User: What chemical problem does this site on the UPF0102 protein NBH19_12730 pose for a minibinder?

Model: It mixes oily and charged surfaces. A target helix begins with arginines and a lysine, then continues through hydrophobic residues, beside a loop bearing prolines and a tryptophan. A binder has to cover the nonpolar parts without stranding charges away from water. All structures and outcomes here come from computation, not measurement.

User: The target sequence is: MSEIRSGKRRNIRPGPDRGRVKAERRGRLSEYVAALYLLLKGYRIVAMRYRSRGGEVDIIARRGGLIALVEVKARRSAAQSVDAVGFSSQQRIRSAGDHWLSRQRDAAALSVRCDIVAIVPGRWPKHFMDAF

The starting binder, which meets it mainly through its second and third helices, is: EEEEEEEDDFDFNEEALKAFLKNRKEVVITMLKLHMKVFDLIDKIEEGDGDDEDDDEEIAKVERLVFELMVKWRRLFRILRRLRRRLQ

The predicted pose of the binder on its target:
């Protein structure tokens, strides 16, 4: 029995936390990139990380009477494809959008669009309007 | 709610319009520079092995700059609204 006591050498933070922290930081920065991009396109950012009981949406943006519910897709490289938003995620985004709309006095005059903004380092964001 | 956006005594004339256009250009250029800086920061974080304090400080700086740009953009939009009102 030549087992080394495995627990003693783990005073250093192990790998799962590092990868999760990096992904979280990338996600936050990607949302800021998307927000800046939308500002440059003439939108006003109404909410970021808007949450309701039934869902959440990364960005709610407005231009005139149009409300864009924006999902931000962060990719590490241009070779990585942008996946479609799954049905469950679509329902959660629309639920959060409906909740936000219910709080607006002019809701009947607003149009809603569901968009994707894809972020790839070193490239301009891609804005997929009416993506779902 | 932005009701405190009462009218200032800001008179639009040729010099005010020139200043507005210059300020808009500067804000756009700053947004573009910040956009590139954020991508550099993402690359730095992906290459690093866990120097979390420096990364958190850099992210906080980005957050402050983004907030400042949102404020400046809102002010420019308010000025533009007043300009349209005066031209009517």
């Amino acid at each position: 029995m030549s087992e080394i006591r495995s627990g003693k050498r783990r005073n250093i933070r192990p790998g799962p936390d590092r990868g999760r922290v990096k992904a979280e930081r990338r996600g936050r920065l990607s949302e800021y990139v998307a927000a800046l991009y939308l500002l440059l396109k003439g939108y006003r950012i109404v909410a970021m990380r808007y949450r309701s009981r039934g869902g959440e949406v990364d960005i709610i943006a407005r231009r005139g009477g149009l409300i864009a519910l924006v999902e931000v897709k962060a990719r590490r490289s241009a070779a990585q494809s942008v996946d479609a938003v799954g049905f469950s995620s679509q329902q959660r985004i629309r639920s959060a959008g409906d909740h936000w709309l219910s709080r607006q006095r002019d809701a009947a005059a607003l149009s809603v669009r569901c968009d994707i903004v894809a972020i790839v380092p070193g490239r301009w964001p891609k804005h997929f309007m009416d993506a779902f | 709610e932005e009701e405190e956006e009462e009218e200032d005594d800001f008179d639009f004339n040729e010099e005010a319009l020139k200043a507005f256009l210059k300020n808009r250009k500067e804000v756009v250029i700053t947004m573009l520079k910040l956009h590139m800086k954020v991508f550099d920061l993402i690359d730095k974080i992906e290459e690093g092995d866990g120097d979390d304090e420096d990364d958190d400080e850099e992210i906080a700086k980005v957050e402050r700059l983004v907030f400042e740009l949102m404020v400046k953009w809102r002010r420019l939009f308010r000025i533009l609204r007043r300009l349209r009102r005066r031209l009517q």

The first step pairs E46P with E63K. Binder Glu46 forms a salt bridge with target Arg26 and a backbone hydrogen bond with Lys22, while Glu63 hydrogen-bonds to target Tyr32. Does this variant hold on more tightly?

Model: Seemingly not; its predicted grip loosens greatly, with no reliable placement on the target. Proline may distort the end of helix 2 as well as removing the salt bridge, but the mutations cannot be judged separately. The start remains the running best.

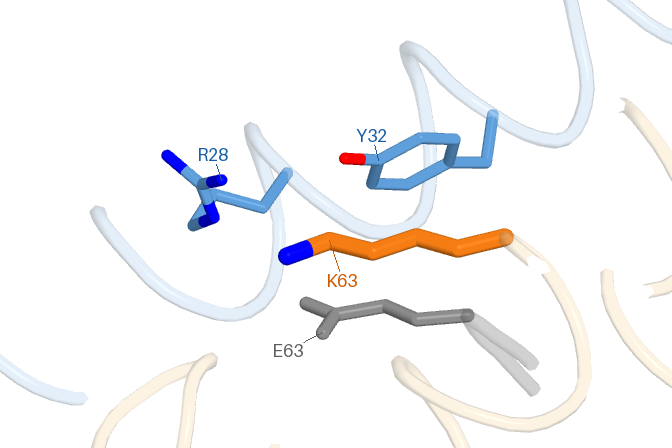
E63K is shown near target Arg28 and Tyr32, with the old side chain gray, the new one orange and target residues blue. Dashes in these pictures mark polar contacts in a single prediction; a bond that most other predictions lack is treated as absent in the text.

User: Binder Leu34, in helix 2, rests against target Leu36. Does binding survive L34P intact?

Model: No, it is predicted to weaken sharply, and no trustworthy pose emerges. Proline lacks the backbone NH that a helix needs, so it probably disrupts this one midway along.

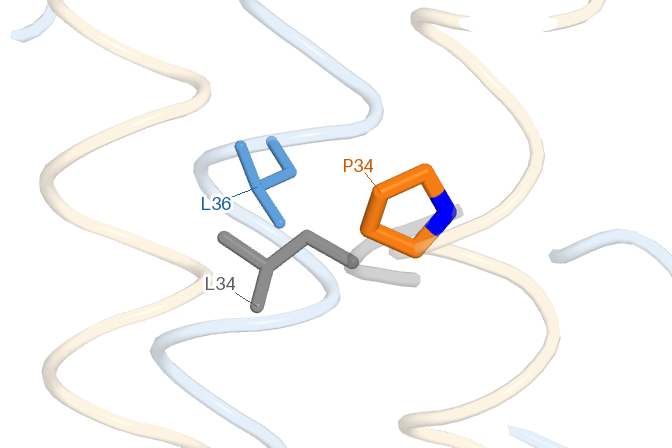
L34P is shown with target Leu36.

User: Binder Leu32 touches target Trp124, and Ile59 in helix 3 touches target Arg25 and Leu29. If L32W and I59W were the only differences from the running best, would binding remain the same?

Model: No, it would be expected to fall steeply, and the complex becomes uncertain. Either large ring could crowd the interface.

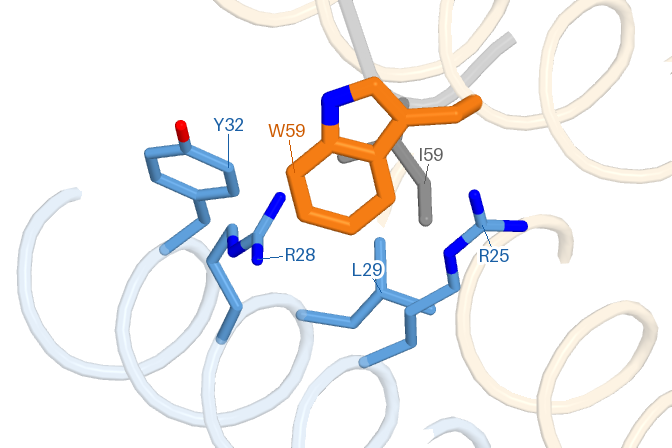
I59W is shown with target Arg25, Arg28, Leu29 and Tyr32.

User: Next come D43N and E63R. Binder Asp43, in helix 2, has no steady target contact, and Glu63 has its hydrogen bond to target Tyr32. Is the hold tighter?

Model: Seemingly yes; predicted binding improves, and both mutations enter the running best. Asn43 still has no steady partner, while Arg63 lies against target Tyr32 without the hydrogen bond. Binder Asp56 gains a salt bridge to target Arg28, Ile59 also reaches that arginine, and Phe39 reaches target Gly122. Arginine suits aromatic neighbours and may help the helix settle, though neither mutation can take the credit alone.

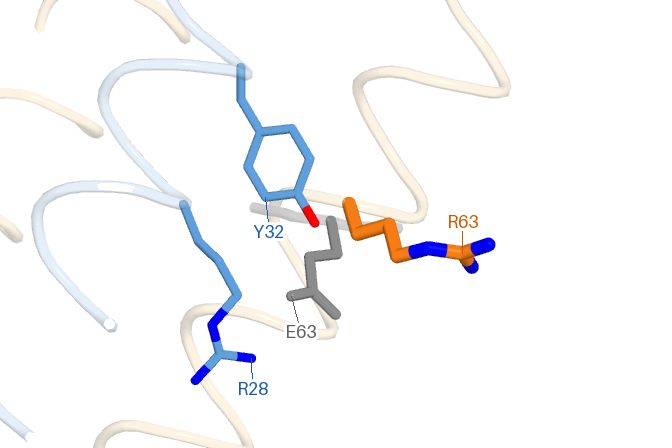
E63R is shown with target Arg28 and Tyr32.

User: Binder Ile42, in helix 2, contacts target Arg26 and Leu29. Does binding come through I42V intact?

Model: No, it weakens in the prediction. Valine keeps target Leu29 but loses Arg26. Binder Phe39 also loses target Ile119, and binder Asp55 loses a salt bridge to target Arg25. Isoleucine's extra carbon apparently helps seat the helix.

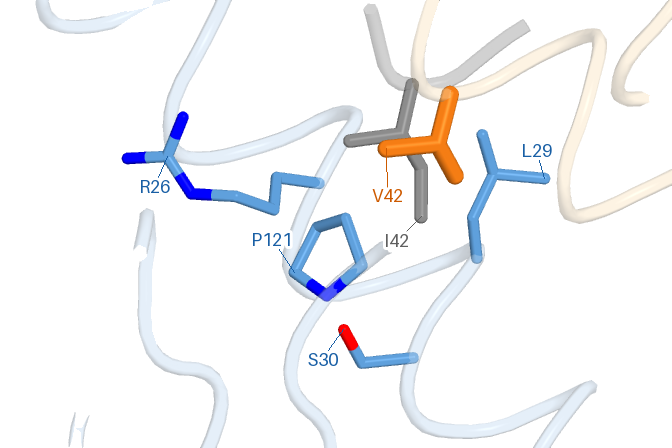
I42V is shown with target Arg26, Leu29, Ser30 and Pro121.

User: Binder Phe39 sits among target Val33, Ile119, Pro121 and Gly122, and Glu46 still engages target Lys22 and Arg26. With F39E and E46Q, would binding stay the same?

Model: No, a large decrease is predicted, with no dependable pose. One mutation puts a charge in a nonpolar pocket and the other removes a salt bridge; either or both could be responsible.

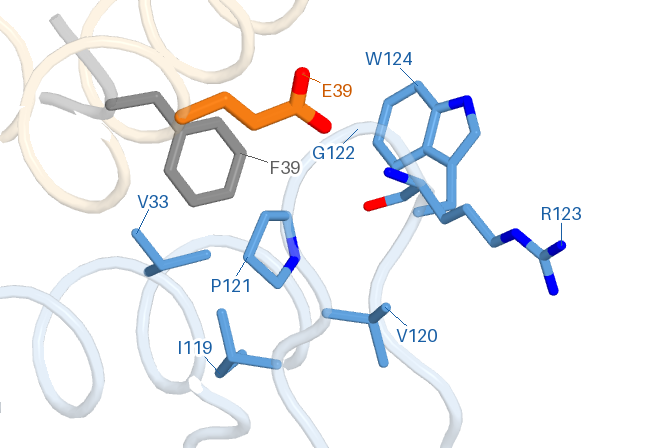
F39E is shown with target Val33 and the stretch from Ile119 to Trp124.

User: Binder Leu32, in helix 2, leans on target Trp124. Does the L32M variant hold on more tightly?

Model: Seemingly not; its predicted grip stays similar, so the running best keeps leucine. Methionine touches target Leu40 instead, plausibly trading one hydrophobic contact for a comparable one.

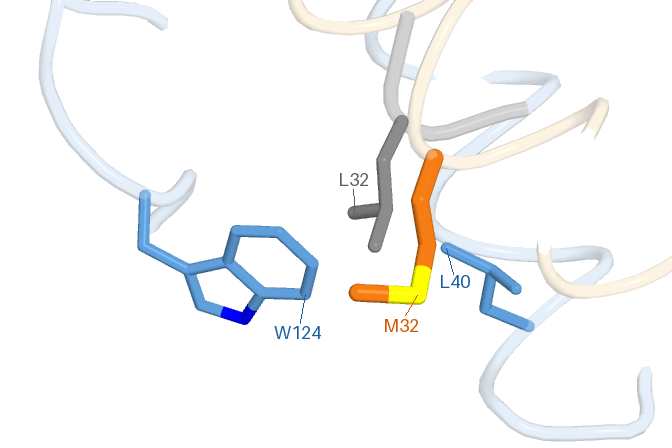
L32M is shown with target Leu40 and Trp124.

User: Binder Leu69, in helix 3, only grazes target Leu36. Does binding survive L69F intact?

Model: No, modelled binding weakens, even though phenylalanine reaches target Leu36 and Leu39. The contacts do not explain the loss.

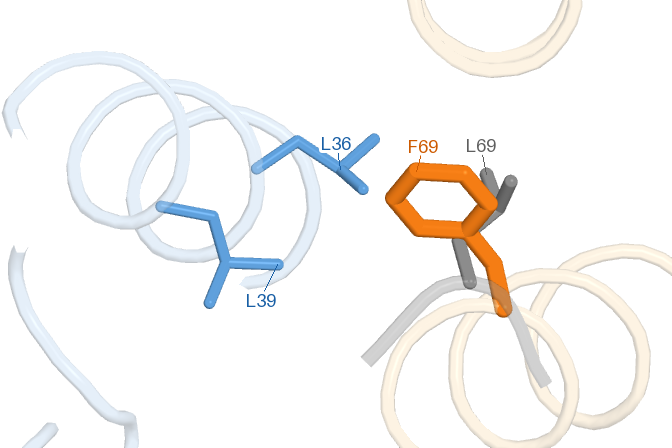
L69F is shown with target Leu36 and Leu39.

User: Binder Phe39 occupies the pocket by target Val33 and Pro121, while Gly50, in the loop between helices 2 and 3, has no steady contact. Would F39R with G50D leave binding unchanged?

Model: No, it would be expected to drop greatly, and the binder finds no convincing position. Both charges tried at 39 accompany large predicted losses, suggesting that the pocket disfavors charge. Each came with another mutation, however, and losing glycine could strain the loop.

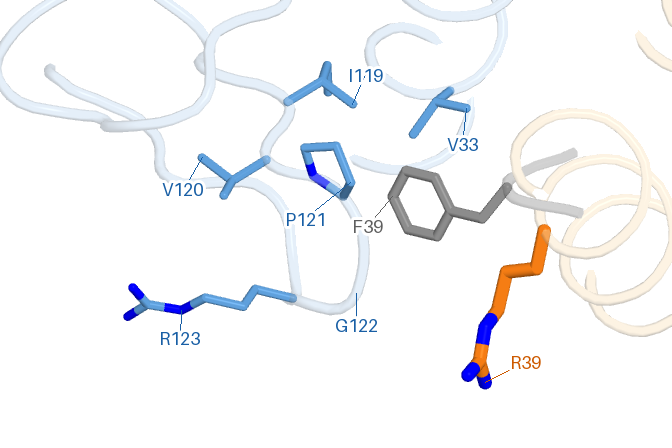
F39R is shown with target Val33 and the stretch from Ile119 to Arg123.

User: Now I42V comes with I45V. Binder Ile42 touches target Arg26 and Leu29, and Ile45, a turn later, touches target Lys22 and Arg25. Does this variant grip more tightly?

Model: Seemingly not; the predicted hold is far looser and the pose is unresolved. The loss exceeds that of I42V alone, so Ile45 seems to contribute too, perhaps by covering the hydrocarbon stems of those basic side chains.

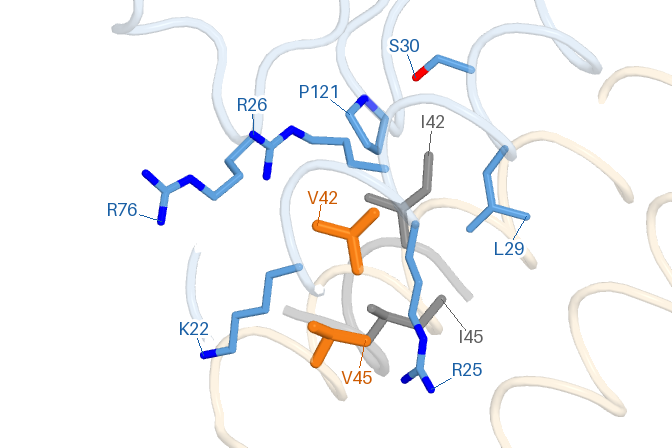
I42V and I45V are shown with target residues including Lys22, Arg25, Arg26 and Leu29.

User: Binder Phe39 lies against target Val33 and the region around Pro121, and Val66, in helix 3, meets target Tyr32 and Leu36. Does binding survive F39Y and V66L intact?

Model: Yes, and it is predicted to improve, so both join the running best. Tyrosine keeps target Val33, Ile119 and Pro121 and adds a hydrogen bond to the backbone of Arg123. Leucine extends to target Ala35 and Met48, although binder Val62 loses target Leu29. A ring with a well-placed polar tip and a longer aliphatic side chain could each help, but their shares are unknown.

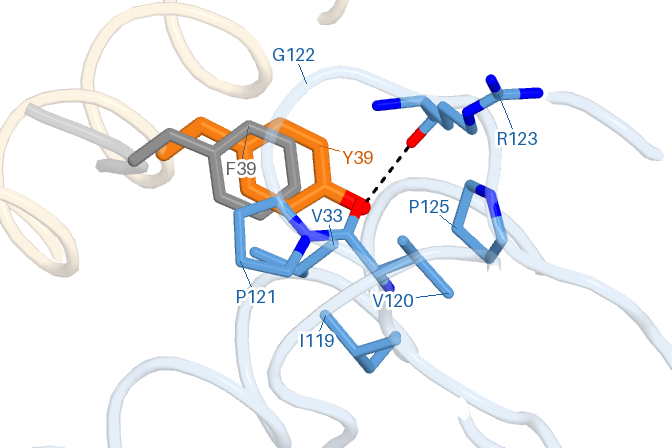
F39Y is shown with target residues including Val33, Ile119, Pro121 and Arg123.

User: Binder Leu41, in helix 2, contacts target Leu29. If L41V were the only difference, would binding remain the same?

Model: No, computed binding would fall a long way, leaving no credible pose. Valine is shorter and less suited to helices, so it may both open a gap and unsettle helix 2.

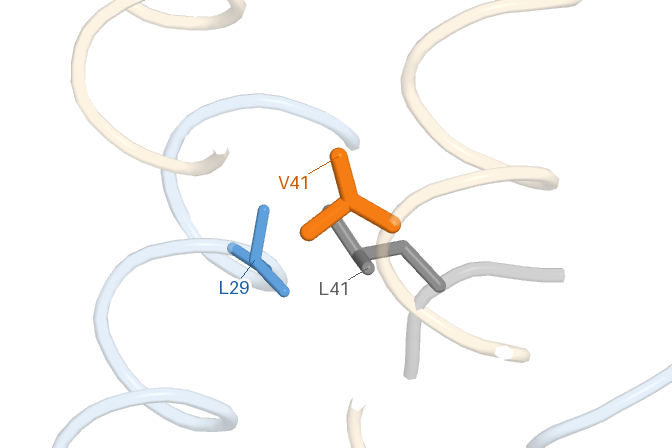
L41V is shown with target Leu29.

User: Binder Glu46 has its salt bridge to target Arg26 and backbone hydrogen bond to Lys22. Does the E46Y variant hold on more tightly?

Model: Seemingly not; its predicted grip loosens. Tyrosine touches target Arg26, Ala74, Arg75 and Pro121 and hydrogen-bonds to Ser30, but the salt bridge is gone and the binder shifts. Binder Ile59 and Val62 gain contacts, while Met31 loses target Leu36 and Leu39 and His35 loses target Pro125. The new contacts apparently fail to repay those losses. Every replacement tried for Glu46 removes its charge and accompanies weaker predicted binding.

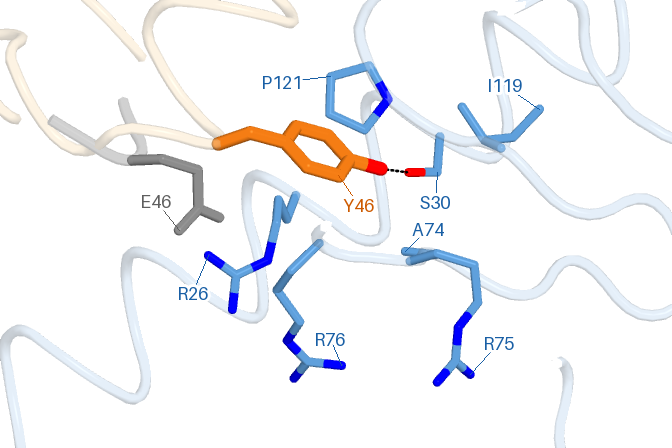
E46Y is shown with target residues including Arg26, Ser30, Ala74, Arg75 and Pro121.

User: Binder Glu2, near the N-terminus, has no steady contact. Asp52, in the connecting loop, meets target Arg25 through a salt bridge and a backbone hydrogen bond. Does binding withstand E2S and D52T?

Model: No, the prediction is much weaker. Ser2 remains without a steady partner, and Thr52 keeps the backbone bond and touches target Arg25 but cannot form the salt bridge. That loss is the visible suspect, though both mutations remove negative charge that may attract this basic site.

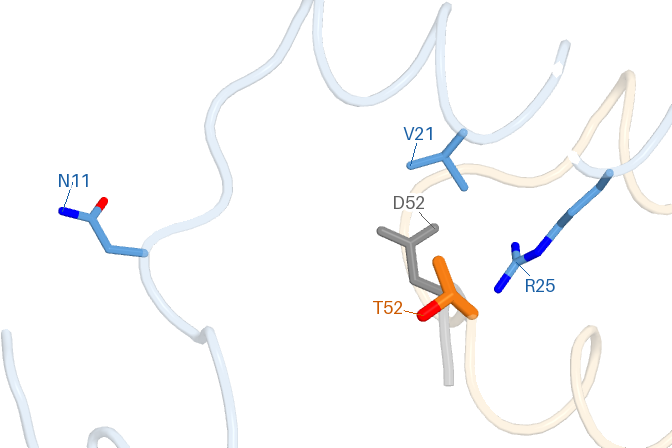
D52T is shown with target Asn11, Val21 and Arg25.

User: Binder Asp49, in the same loop, has no steady contact, while Ile59 lies against target Arg25, Arg28 and Leu29. Would binding be the same with D49W and I59E?

Model: No, it would be expected to decrease greatly. Trp49 finds no steady partner. Glu59 forms salt bridges with target Arg25 and Arg28 and a hydrogen bond with Tyr32, but gives up Leu29. The binder shifts: its Leu69 reaches target Leu39, Met31 loses that residue, and His35 loses target Trp124 and Pro125. Exposed salt bridges may be poor compensation for hydrophobic contact, though D49W could also contribute.

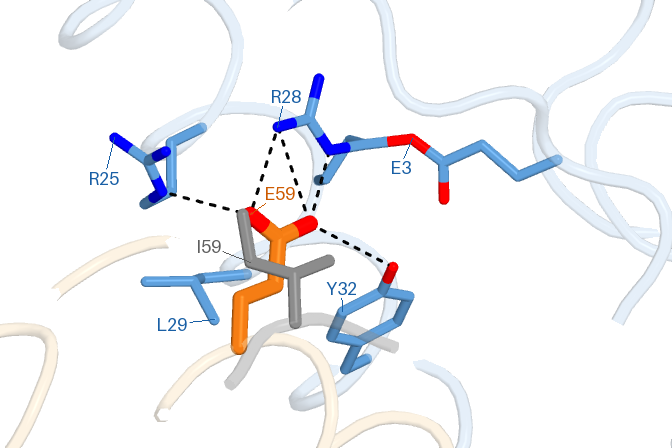
I59E is shown with target residues including Arg25, Arg28, Leu29 and Tyr32.

User: Binder Arg63 rests on target Tyr32. Trp73, further along helix 3, touches target Leu39 and hydrogen-bonds to the backbone of Tyr43. Do R63M and W73Y tighten the hold?

Model: Seemingly not; the predicted grip is far weaker, and the placement is doubtful. Methionine lacks arginine's cationic group, and tyrosine may not reproduce tryptophan's shape or hydrogen bond. Either could matter.

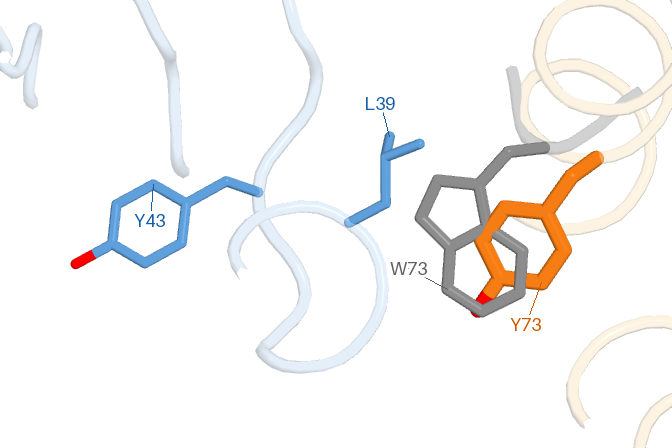
W73Y is shown laid onto the earlier design's pose, with target Leu39 and Tyr43.

User: Binder His35, in helix 2, touches target Trp124 and Pro125. Does binding survive H35M intact?

Model: Yes, and predicted binding improves, making this the running best. Methionine gives up target Pro125 but keeps Trp124 and reaches Val33, Leu36 and Tyr37. Binder Tyr39 gains target Gly122 and binder Arg74 approaches target Arg44, despite their like charges, while Trp73 loses its hydrogen bond to target Tyr43. A flexible, nonpolar side chain probably fills this hydrophobic recess better than histidine.

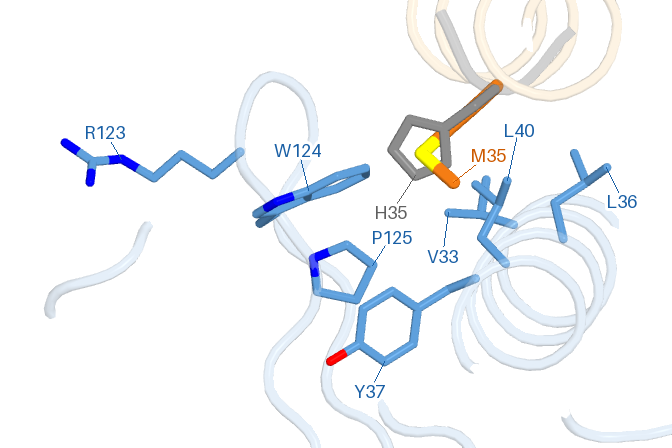
H35M is shown with target residues including Val33, Leu36, Tyr37 and Trp124.

User: Which design comes out best overall?

Model: The one carrying H35M, F39Y, D43N, E63R and V66L, which has a confidently modelled interface and is predicted to bind far better than the start. Its sequence is: EEEEEEEDDFDFNEEALKAFLKNRKEVVITMLKLMMKVYDLINKIEEGDGDDEDDDEEIAKVRRLLFELMVKWRRLFRILRRLRRRLQ

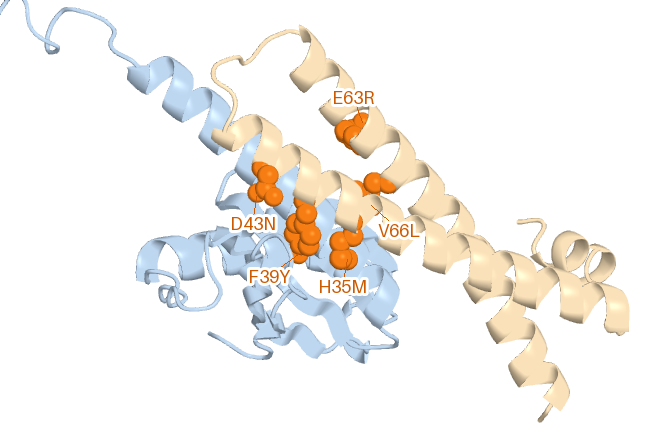
The final complex is shown with the target pale blue, the binder pale orange and side chains that differ from the start as orange spheres.

User: What does this target want from a binder?

Model: The predictions favor two helices with closely fitted hydrophobic side chains over target Leu29, Val33, Leu36, Leu39 and Leu40. Single mutations support methionine at binder position 35, leucine at 41 and isoleucine at 42, with leucine or methionine acceptable at 32. Combined mutations point less firmly to tyrosine at 39, isoleucine at 45 and 59, arginine at 63, leucine at 66 and tryptophan at 73. At the basic end, they favor acidic binder residues, with Glu46 facing target Arg26 and Asp52 and Asp56 near Arg25.

They disfavor proline within helix 2, valine at 41 or 42, aromatic rings at 46 or 69, and probably charge at 39. Extra contacts alone do not ensure better predicted binding, especially when the binder shifts and loses its existing hydrophobic fit.